Substitution notebook: a minibinder against a YdhG-like domain-containing protein

The target is a YdhG-like domain-containing protein from Actinomycetes; the sequence used may be one domain of it.

Target sequence: MSEPETTPDTTPDTTTDTTPDAEAPGAPTTVDAYVHGFPDGPRQVLEQVHAALRRAVPGGEEKIRYGMPAIMFADRYGIHFAGWKKHVGLYPVGELDPDLEAEIAPHRAAKDTVQFFYKDPVPYDLIERVARALAARHRA

Starting minibinder, the first reference: QDYEEEFEKFFRSDEELRELYVELKKSPKIYKKALEYFKQYQGDPEARAILADKIAELLDRHQ

The two are predicted to dock like this:
Amino acid sequence: MSEPETTPDTTPDTTTDTTPDAEAPGAPTTVDAYVHGFPDGPRQVLEQVHAALRRAVPGGEEKIRYGMPAIMFADRYGIHFAGWKKHVGLYPVGELDPDLEAEIAPHRAAKDTVQFFYKDPVPYDLIERVARALAARHRA
Amino acid sequence: QDYEEEFEKFFRSDEELRELYVELKKSPKIYKKALEYFKQYQGDPEARAILADKIAELLDRHQ
């Protein structure tokens, strides 16, 4: 069995991190498989982010979407998370009510992007509340 | 920068996105708006989920 000519962590110029390509050979097909591919420190954080999102969206479909774990709120809408070298990212996190926005604002990296660094305390209860608020917008 | 080529590649990377692209091409107005969103996020490697969400919202509003 021959492997690709490049190693996973040295593949094409667009990969300086752990963002998987869902169509690549050997890419994880479940959220658990994705998370188990990380070293212990990041893996423990990703497990807790996953648990927080499951609490926020009970019964939500879990799948790999766009190369990252997703928990679905509705047909086309869900919350995604991805592990990077130093942080976990959460996408999309759009507009929130003012009180919740004030809590999440220190964690925003961009307009619709939130990130949490593995070396800092990660606020899993806040992640749960954000995901619950986002899901509620699509359940009417 | 060849952002329009990258925009089309974004949609070819996933079956759900290919379906969105078919719908998107039916309206030049929506297509233009979607391309503007893509330009805002093109330097962000985490952009796929954000772009897909915003494009789906555009299409849902016009359907």
């Amino acid at each position: 069995m021959s492997e690709p000519e490049t190693t996973p962590d040295t593949t094409p110029d667009t990969t300086t991190d752990t963002t998987p390509d869902a169509e690549a050979p050997g890419a994880p097909t479940t959220v658990d498989a994705y998370v188990h591919g990380f070293p212990d420190g990041p893996r423990q954080v990703l497990e807790q982010v996953h648990a927080a999102l499951r609490r926020a969206v009970p019964g939500g479909e879990e799948k790999i979407r766009y190369g990252m774990p997703a928990i679905m709120f509705a047909d086309r809408y869900g919350i995604h998370f991805a592990g990077w070298k130093k942080h976990v990212g959460l996408y999309p996190v759009g507009e929130l009510d003012p009180d919740l926005e004030a809590e999440i604002a220190p964690h925003r990296a961009a307009k619709d992007t939130v990130q949490f660094f593995y070396k800092d305390p990660v606020p899993y209860d806040l992640i749960e509340r954000v995901a619950r608020a986002l899901a509620a917008r699509h359940r009417a | 920068q060849d952002y329009e080529e990258e925009f089309e590649k974004f949609f070819r990377s996933d079956e759900e996105l290919r379906e969105l692209y078919v719908e998107l091409k039916k309206s030049p107005k929506i297509y233009k708006k979607a391309l503007e969103y893509f330009k805002q996020y093109q330097g962000d490697p985490e952009a796929r989920a954000i772009l897909a969400d915003k494009i789906a919202e555009l299409l849902d509003r016009h359907q």

Every structure and every binding outcome below comes from computer prediction; nothing here has been measured in a laboratory.

Trial 1. The substitution is L17E, in helix 2 of the binder. Predicted binding is about the same, and the reference stays as it is. L17 packs on the target's Y66. E17 still does, and adds a hydrogen bond to Y66 and a salt bridge with the target's R65. The pose shifts, however: the binder's E16 comes near the target's E61, a like charge, and the binder's E46 no longer packs on W84. These losses may offset the new charge pairing.

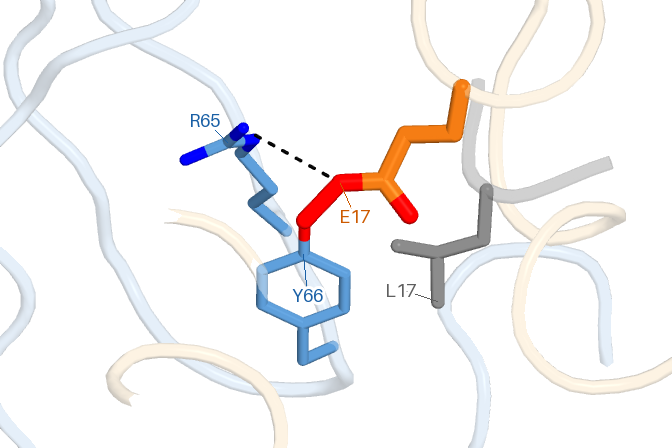
Close-up of L17E, with the old side chain in gray, the new one in orange and the target's R65 and Y66 in blue. In every panel, a dashed line is a polar contact in that particular model; a bond that most other predictions lack is treated as absent in the text.

Trial 2. The substitution is E16D, one position earlier in helix 2. It is predicted to leave binding essentially unchanged, so the reference is kept. E16 packs on the target's R65 and forms a salt bridge with it. The shorter D16 forms salt bridges with both K63 and R65 of the target, while the binder's A49 gains contact with Y66. Both side chains are acidic and face basic residues, which probably explains the similar result.

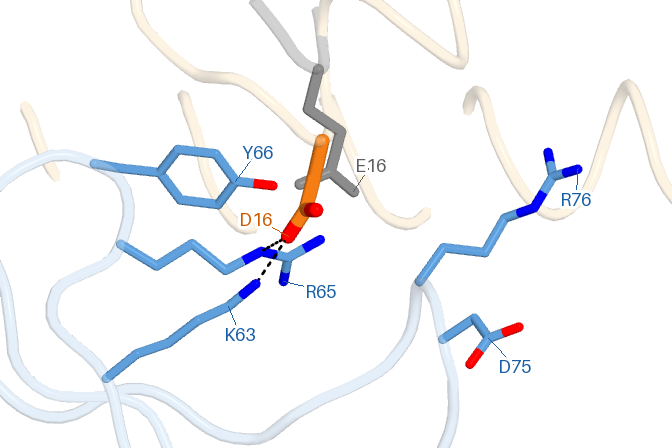
Close-up of E16D beside the target's K63, R65, Y66, D75 and R76.

Trial 3. The substitution is K54Y, in helix 4. The modelled interaction is neither clearly stronger nor clearly weaker, and the reference does not change. K54 has a salt bridge with the target's D112; Y54 has no lasting contact with the target. The binder's Y41 also loses its hydrogen bond to D112. Elsewhere, new hydrogen bonds run from D14 to the backbone of Y66, from D53 to Y66 and from E46 to Q115. Those gains may make up for the lost charge pair.

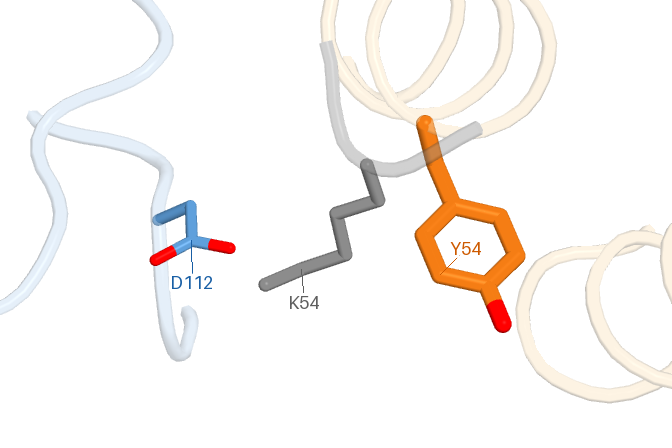
Close-up of K54Y beside the target's D112.

Trial 4. The substitution is I50R, also in helix 4. It is predicted to impair binding, and the reference stays. I50 is a nonpolar side chain packed on the target's Y91, P92 and D112. With R50 the model does not settle on a placement it trusts, so the new contacts cannot be read. A likely reason is that a long, charged side chain is a poor replacement for a greasy one beside Y91 and P92.

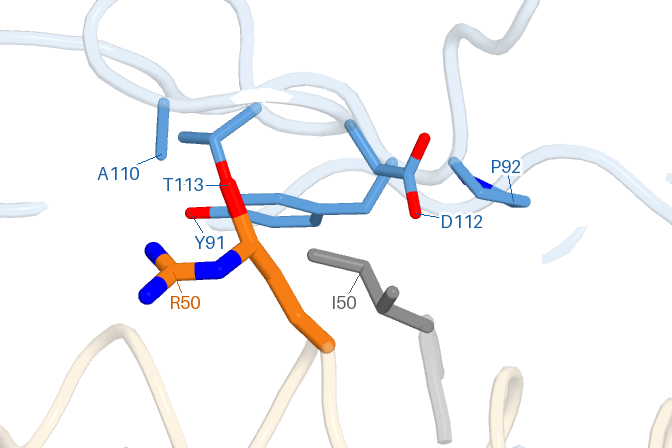
Close-up of I50R beside the target's Y91, P92, A110, D112 and T113.

Trial 5. The substitution is E16R, which reverses the charge at a position already tried as aspartate. Predicted binding again comes out level, and the reference is retained. The salt bridge between E16 and the target's R65 disappears, and R16 packs on Y66 instead. The binder's E46 gains a hydrogen bond to Q115, while Y41 loses its bond to D112. Arginine can rest well against an aromatic ring, which may compensate for placing a positive charge near K63 and R65.

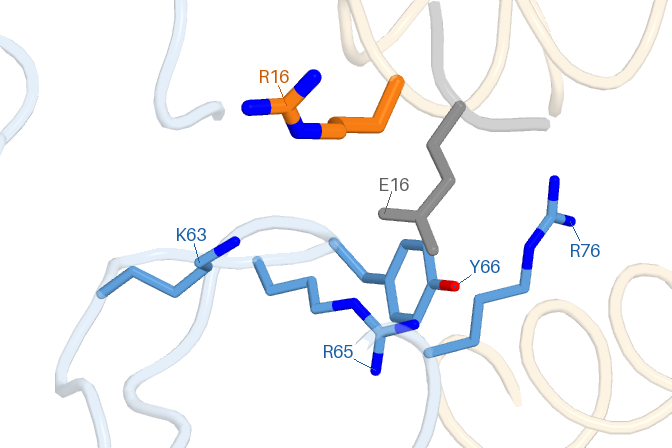
Close-up of E16R beside the target's K63, R65, Y66 and R76.

Trial 6. The substitutions are A49P/E57R, both in helix 4. Together they are predicted to improve binding, and the double variant becomes the new reference. A49 packs on the target's H80 alone, whereas P49 reaches Y66, M68, H80 and Y91. R57 keeps E57's packing on Y77 but not its backbone hydrogen bond to that residue. Elsewhere, E46 gains a hydrogen bond to Q115 and Y41 loses its bond to D112. The wider nonpolar cover from P49 may contribute, but this trial cannot divide the gain between the two.

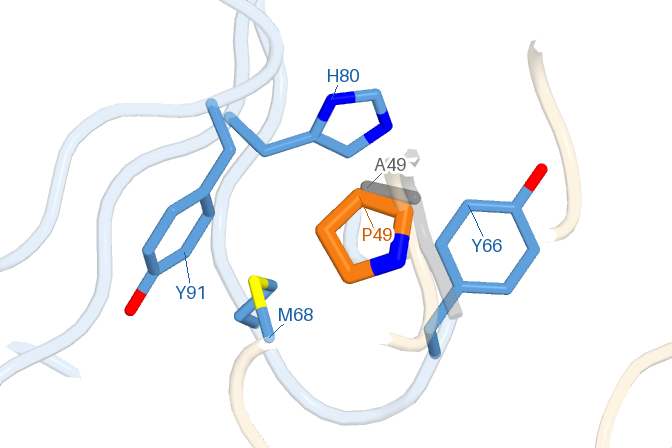
Close-up of A49P beside the target's Y66, M68, H80 and Y91.

Trial 7. The substitution is R48N, near the start of helix 4. The modelled interaction gets weaker, and the reference is unchanged. Both R48 and N48 pack on the target's Y66, so the listed contact survives. The binder's E46 loses its hydrogen bond to Q115. Asparagine is much shorter than arginine and probably covers the tyrosine less fully.

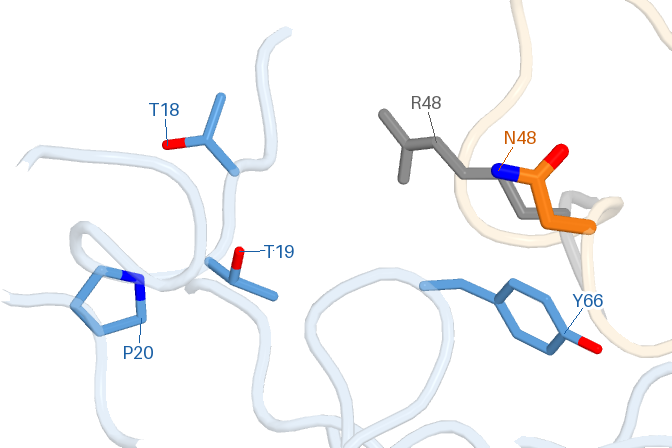
Close-up of R48N beside the target's T18, T19, P20 and Y66.

Trial 8. The substitution is P49N, at a position changed in the current reference. It is predicted to impair binding severely, and the reference keeps its proline. P49 packs on the target's Y66, M68, H80 and Y91; with N49 the model finds no placement it is confident in. A polar side chain probably suits this largely nonpolar and aromatic surrounding badly. The trial compares proline with asparagine, not with the original alanine, so it does not settle how the earlier gain is shared.

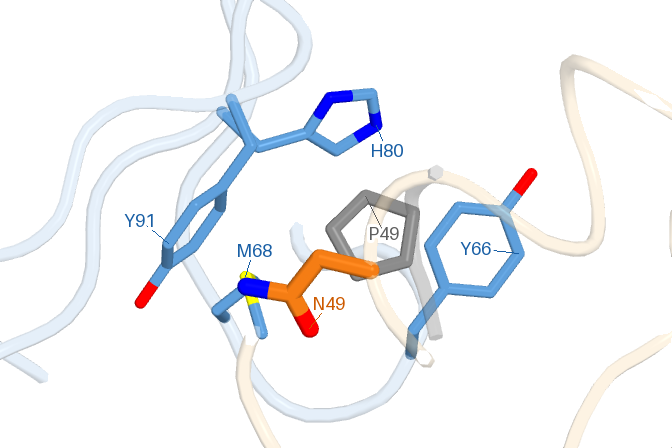
Close-up of P49N, the variant laid onto the earlier design's pose, beside the target's Y66, M68, H80 and Y91.

Trial 9. The substitutions are E46L/A52L, one in the loop before helix 4 and one within that helix. The pair is predicted to weaken binding by a large margin, and the reference stands. E46 has hydrogen bonds to the target's W84, H87, Y91 and Q115; L46 keeps only the packing on W84 and Y91. L52 packs on Y66, as A52 does. The binder's D14, P45 and I50 lose contacts with Y66, W84 and Y91 respectively. Since both positions change at once, the drop cannot be assigned to either.

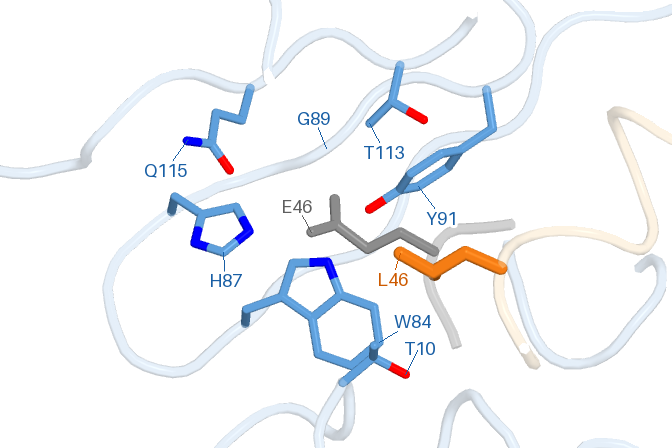
Close-up of E46L beside the target's T10, W84, H87, G89, Y91, T113 and Q115.

Trial 10. The substitution is I50D, returning to the position tried as arginine. The modelled interaction weakens, and the reference is not replaced. I50 now packs on the target's Y91, P92, D112 and T113. D50 keeps contact with D112 and gains a hydrogen bond to T113, but loses Y91 and P92 and sits near D112 with the same negative charge. As with R50, a charged group probably serves poorly where a nonpolar one fits.

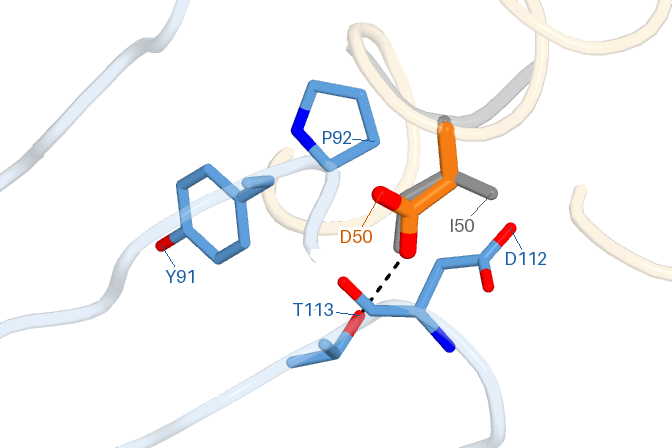
Close-up of I50D beside the target's Y91, P92, D112 and T113.

Trial 11. The substitution is R48L, in helix 4. Binding is predicted to hold steady, with no change of reference. R48 and L48 both pack on the target's Y66, and the binder's D60 gains packing on Y77. Leucine lacks arginine's charge, yet it offers more nonpolar surface than asparagine, which may be why it holds level where N48 does not.

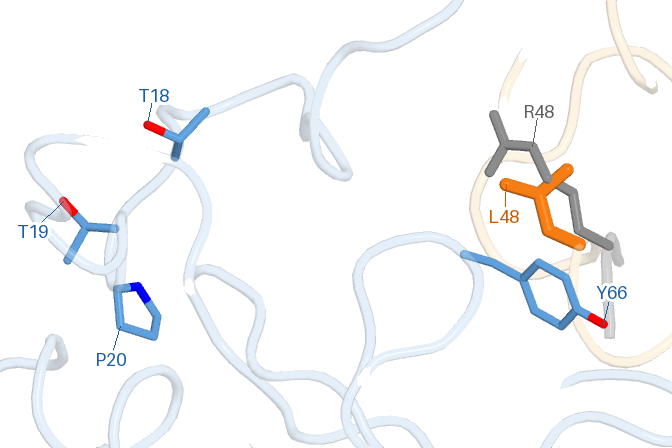
Close-up of R48L beside the target's T18, T19, P20 and Y66.

Trial 12. The substitution is L20F, in helix 2. It makes no real difference to predicted binding, and the reference remains. L20 packs on the target's R76, and so does F20. The larger aromatic ring brings no other recorded contact, which is consistent with the level result.

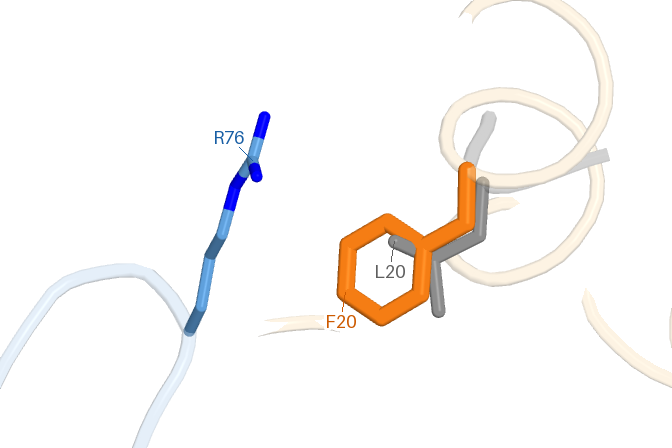
Close-up of L20F beside the target's R76.

Trial 13. The substitution is K54M, at the helix 4 position tried earlier as tyrosine. It is predicted to impair binding, so the reference stays. In this reference K54 lies near the target's K111, a like charge, and M54 has no lasting target contact. Removing that repulsion might have been expected to help. Loss of the positive charge is not a sufficient explanation either, because K54Y lost it too and came out level in the earlier background. The contacts leave this result unexplained.

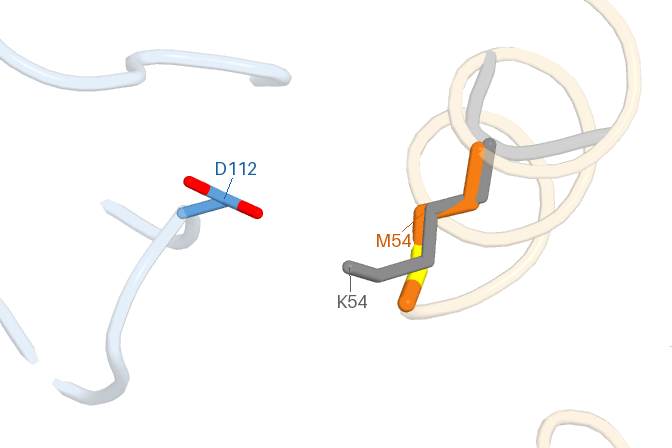
Close-up of K54M beside the target's D112.

Trial 14. The substitution is Y21G, in helix 2. It is predicted to improve binding, and the variant becomes the new reference. Neither Y21 nor G21 has a lasting contact with the target. Elsewhere, the binder's E16 gains packing on R65, while D60 loses its salt bridge with R76. Glycine usually makes a helix more flexible, so the gain is not an obvious one, and these contacts do not account for it.

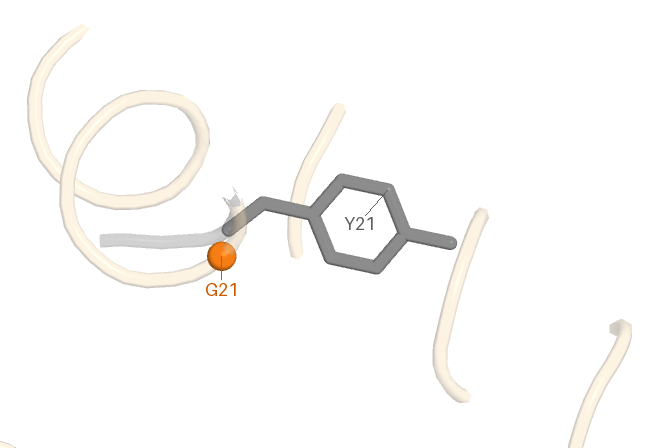
Close-up of Y21G, with no target residue close enough to be drawn.

Trial 15. The substitution is R12E, in helix 1. Predicted binding barely moves, and the reference carries on unaltered. Neither R12 nor E12 keeps a steady contact with the target, although the binder's D60 regains its salt bridge with R76. A position away from the interface can plausibly reverse its charge at little cost.

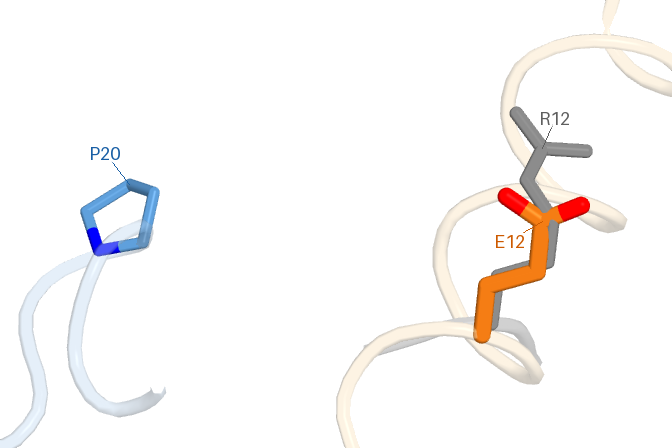
Close-up of R12E beside the target's P20.

Trial 16. The substitution is D14T, in the loop before helix 2. The modelled interaction gets weaker, and the reference is kept. D14 packs on the target's Y66 and hydrogen-bonds to its backbone. T14 makes only slight contact with the target's E23, R65 and Y66. The smaller, uncharged threonine probably replaces those interactions poorly.

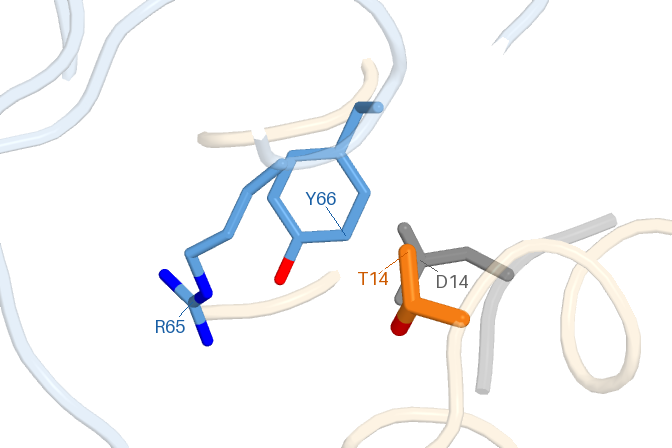
Close-up of D14T beside the target's R65 and Y66.

Trial 17. The substitution is E46T, in the loop before helix 4. It is predicted to improve binding, and the reference now carries T46. E46's hydrogen bonds to W84, H87, Y91 and Q115 go, as does its packing on W84; T46 packs on Y91 only. The pose shifts. Y41 gains a hydrogen bond to D112 and R48 one to the backbone of Y66, while D14 loses its bond to that backbone, E16 its packing on R65 and I50 its packing on Y91. The new bonds may help, but the mixed changes do not fully explain the gain.

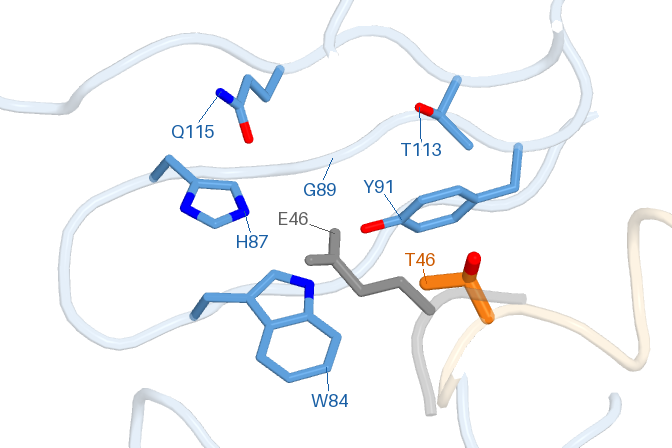
Close-up of E46T beside the target's W84, H87, G89, Y91, T113 and Q115.

Trial 18. The substitution is E16L, in helix 2. It is predicted to impair binding strongly, and the reference is left in place. E16 has salt bridges with the target's K63 and R65; L16 packs on D75 instead. The pose shifts, R48 loses its hydrogen bond to the backbone of Y66, and A52 loses its packing on Y66. New salt bridges from D14 to R65 and D60 to R76, and a hydrogen bond from R57 to H138, do not rescue it. A greasy side chain probably fits this charged patch badly, whereas aspartate and arginine both held level in the starting background.

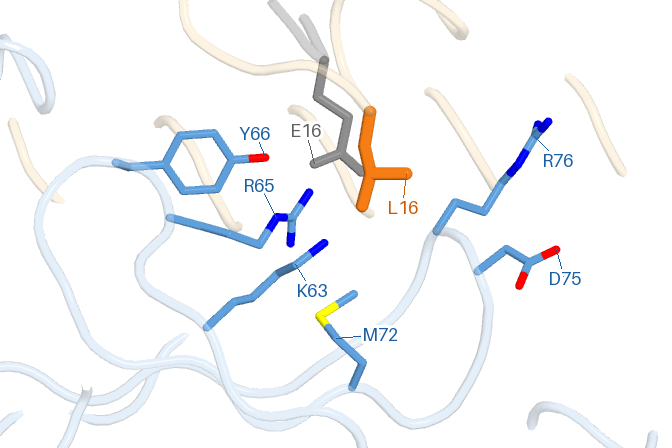
Close-up of E16L beside the target's K63, R65, Y66, M72, D75 and R76.

The best design overall is the reference after trial 17, which differs from the start by Y21G, E46T, A49P and E57R. Its predicted binding is far better than that of the starting design, and its modelled interface is confident.

Final sequence: QDYEEEFEKFFRSDEELRELGVELKKSPKIYKKALEYFKQYQGDPTARPILADKIARLLDRHQ

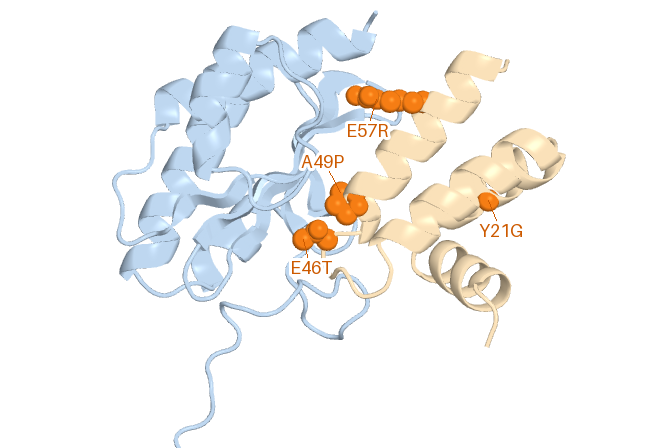
The whole final complex, with the target in pale blue, the binder in pale orange and the side chains that differ from the start as orange spheres.

What this target wants from a binder, as far as the predictions go, is nonpolar cover over its aromatic residues, framed by well-placed charge. Helix 4 carries much of the interface. At position 49 the predictions favor proline, which packs on Y66, M68, H80 and Y91, and strongly disfavor asparagine; its advantage over alanine is untested apart from E57R. Position 50 favors isoleucine near P92 and D112, and both charged replacements are predicted to be worse. Position 48 favors a side chain with reach over Y66: arginine and leucine are level, asparagine weaker.

Around K63 and R65, position 16 accepts acidic residues and even arginine, but leucine is a poor choice. Position 14 favors aspartate over threonine beside Y66, though the final model keeps only its packing there, not its hydrogen bond. At position 54 lysine is the safe choice, pairing with D112 in the final model; tyrosine is level, methionine worse, and the reason is unclear.

At position 46 a small threonine against Y91 is favored over a glutamate with many hydrogen bonds, so more contacts need not mean stronger predicted binding. Leucine there was tried only together with A52L, a pair to avoid. Positions 12, 17 and 20 tolerate the changes tried. Glycine at position 21 is favored without touching the target, a benefit best treated as real in the model but unexplained.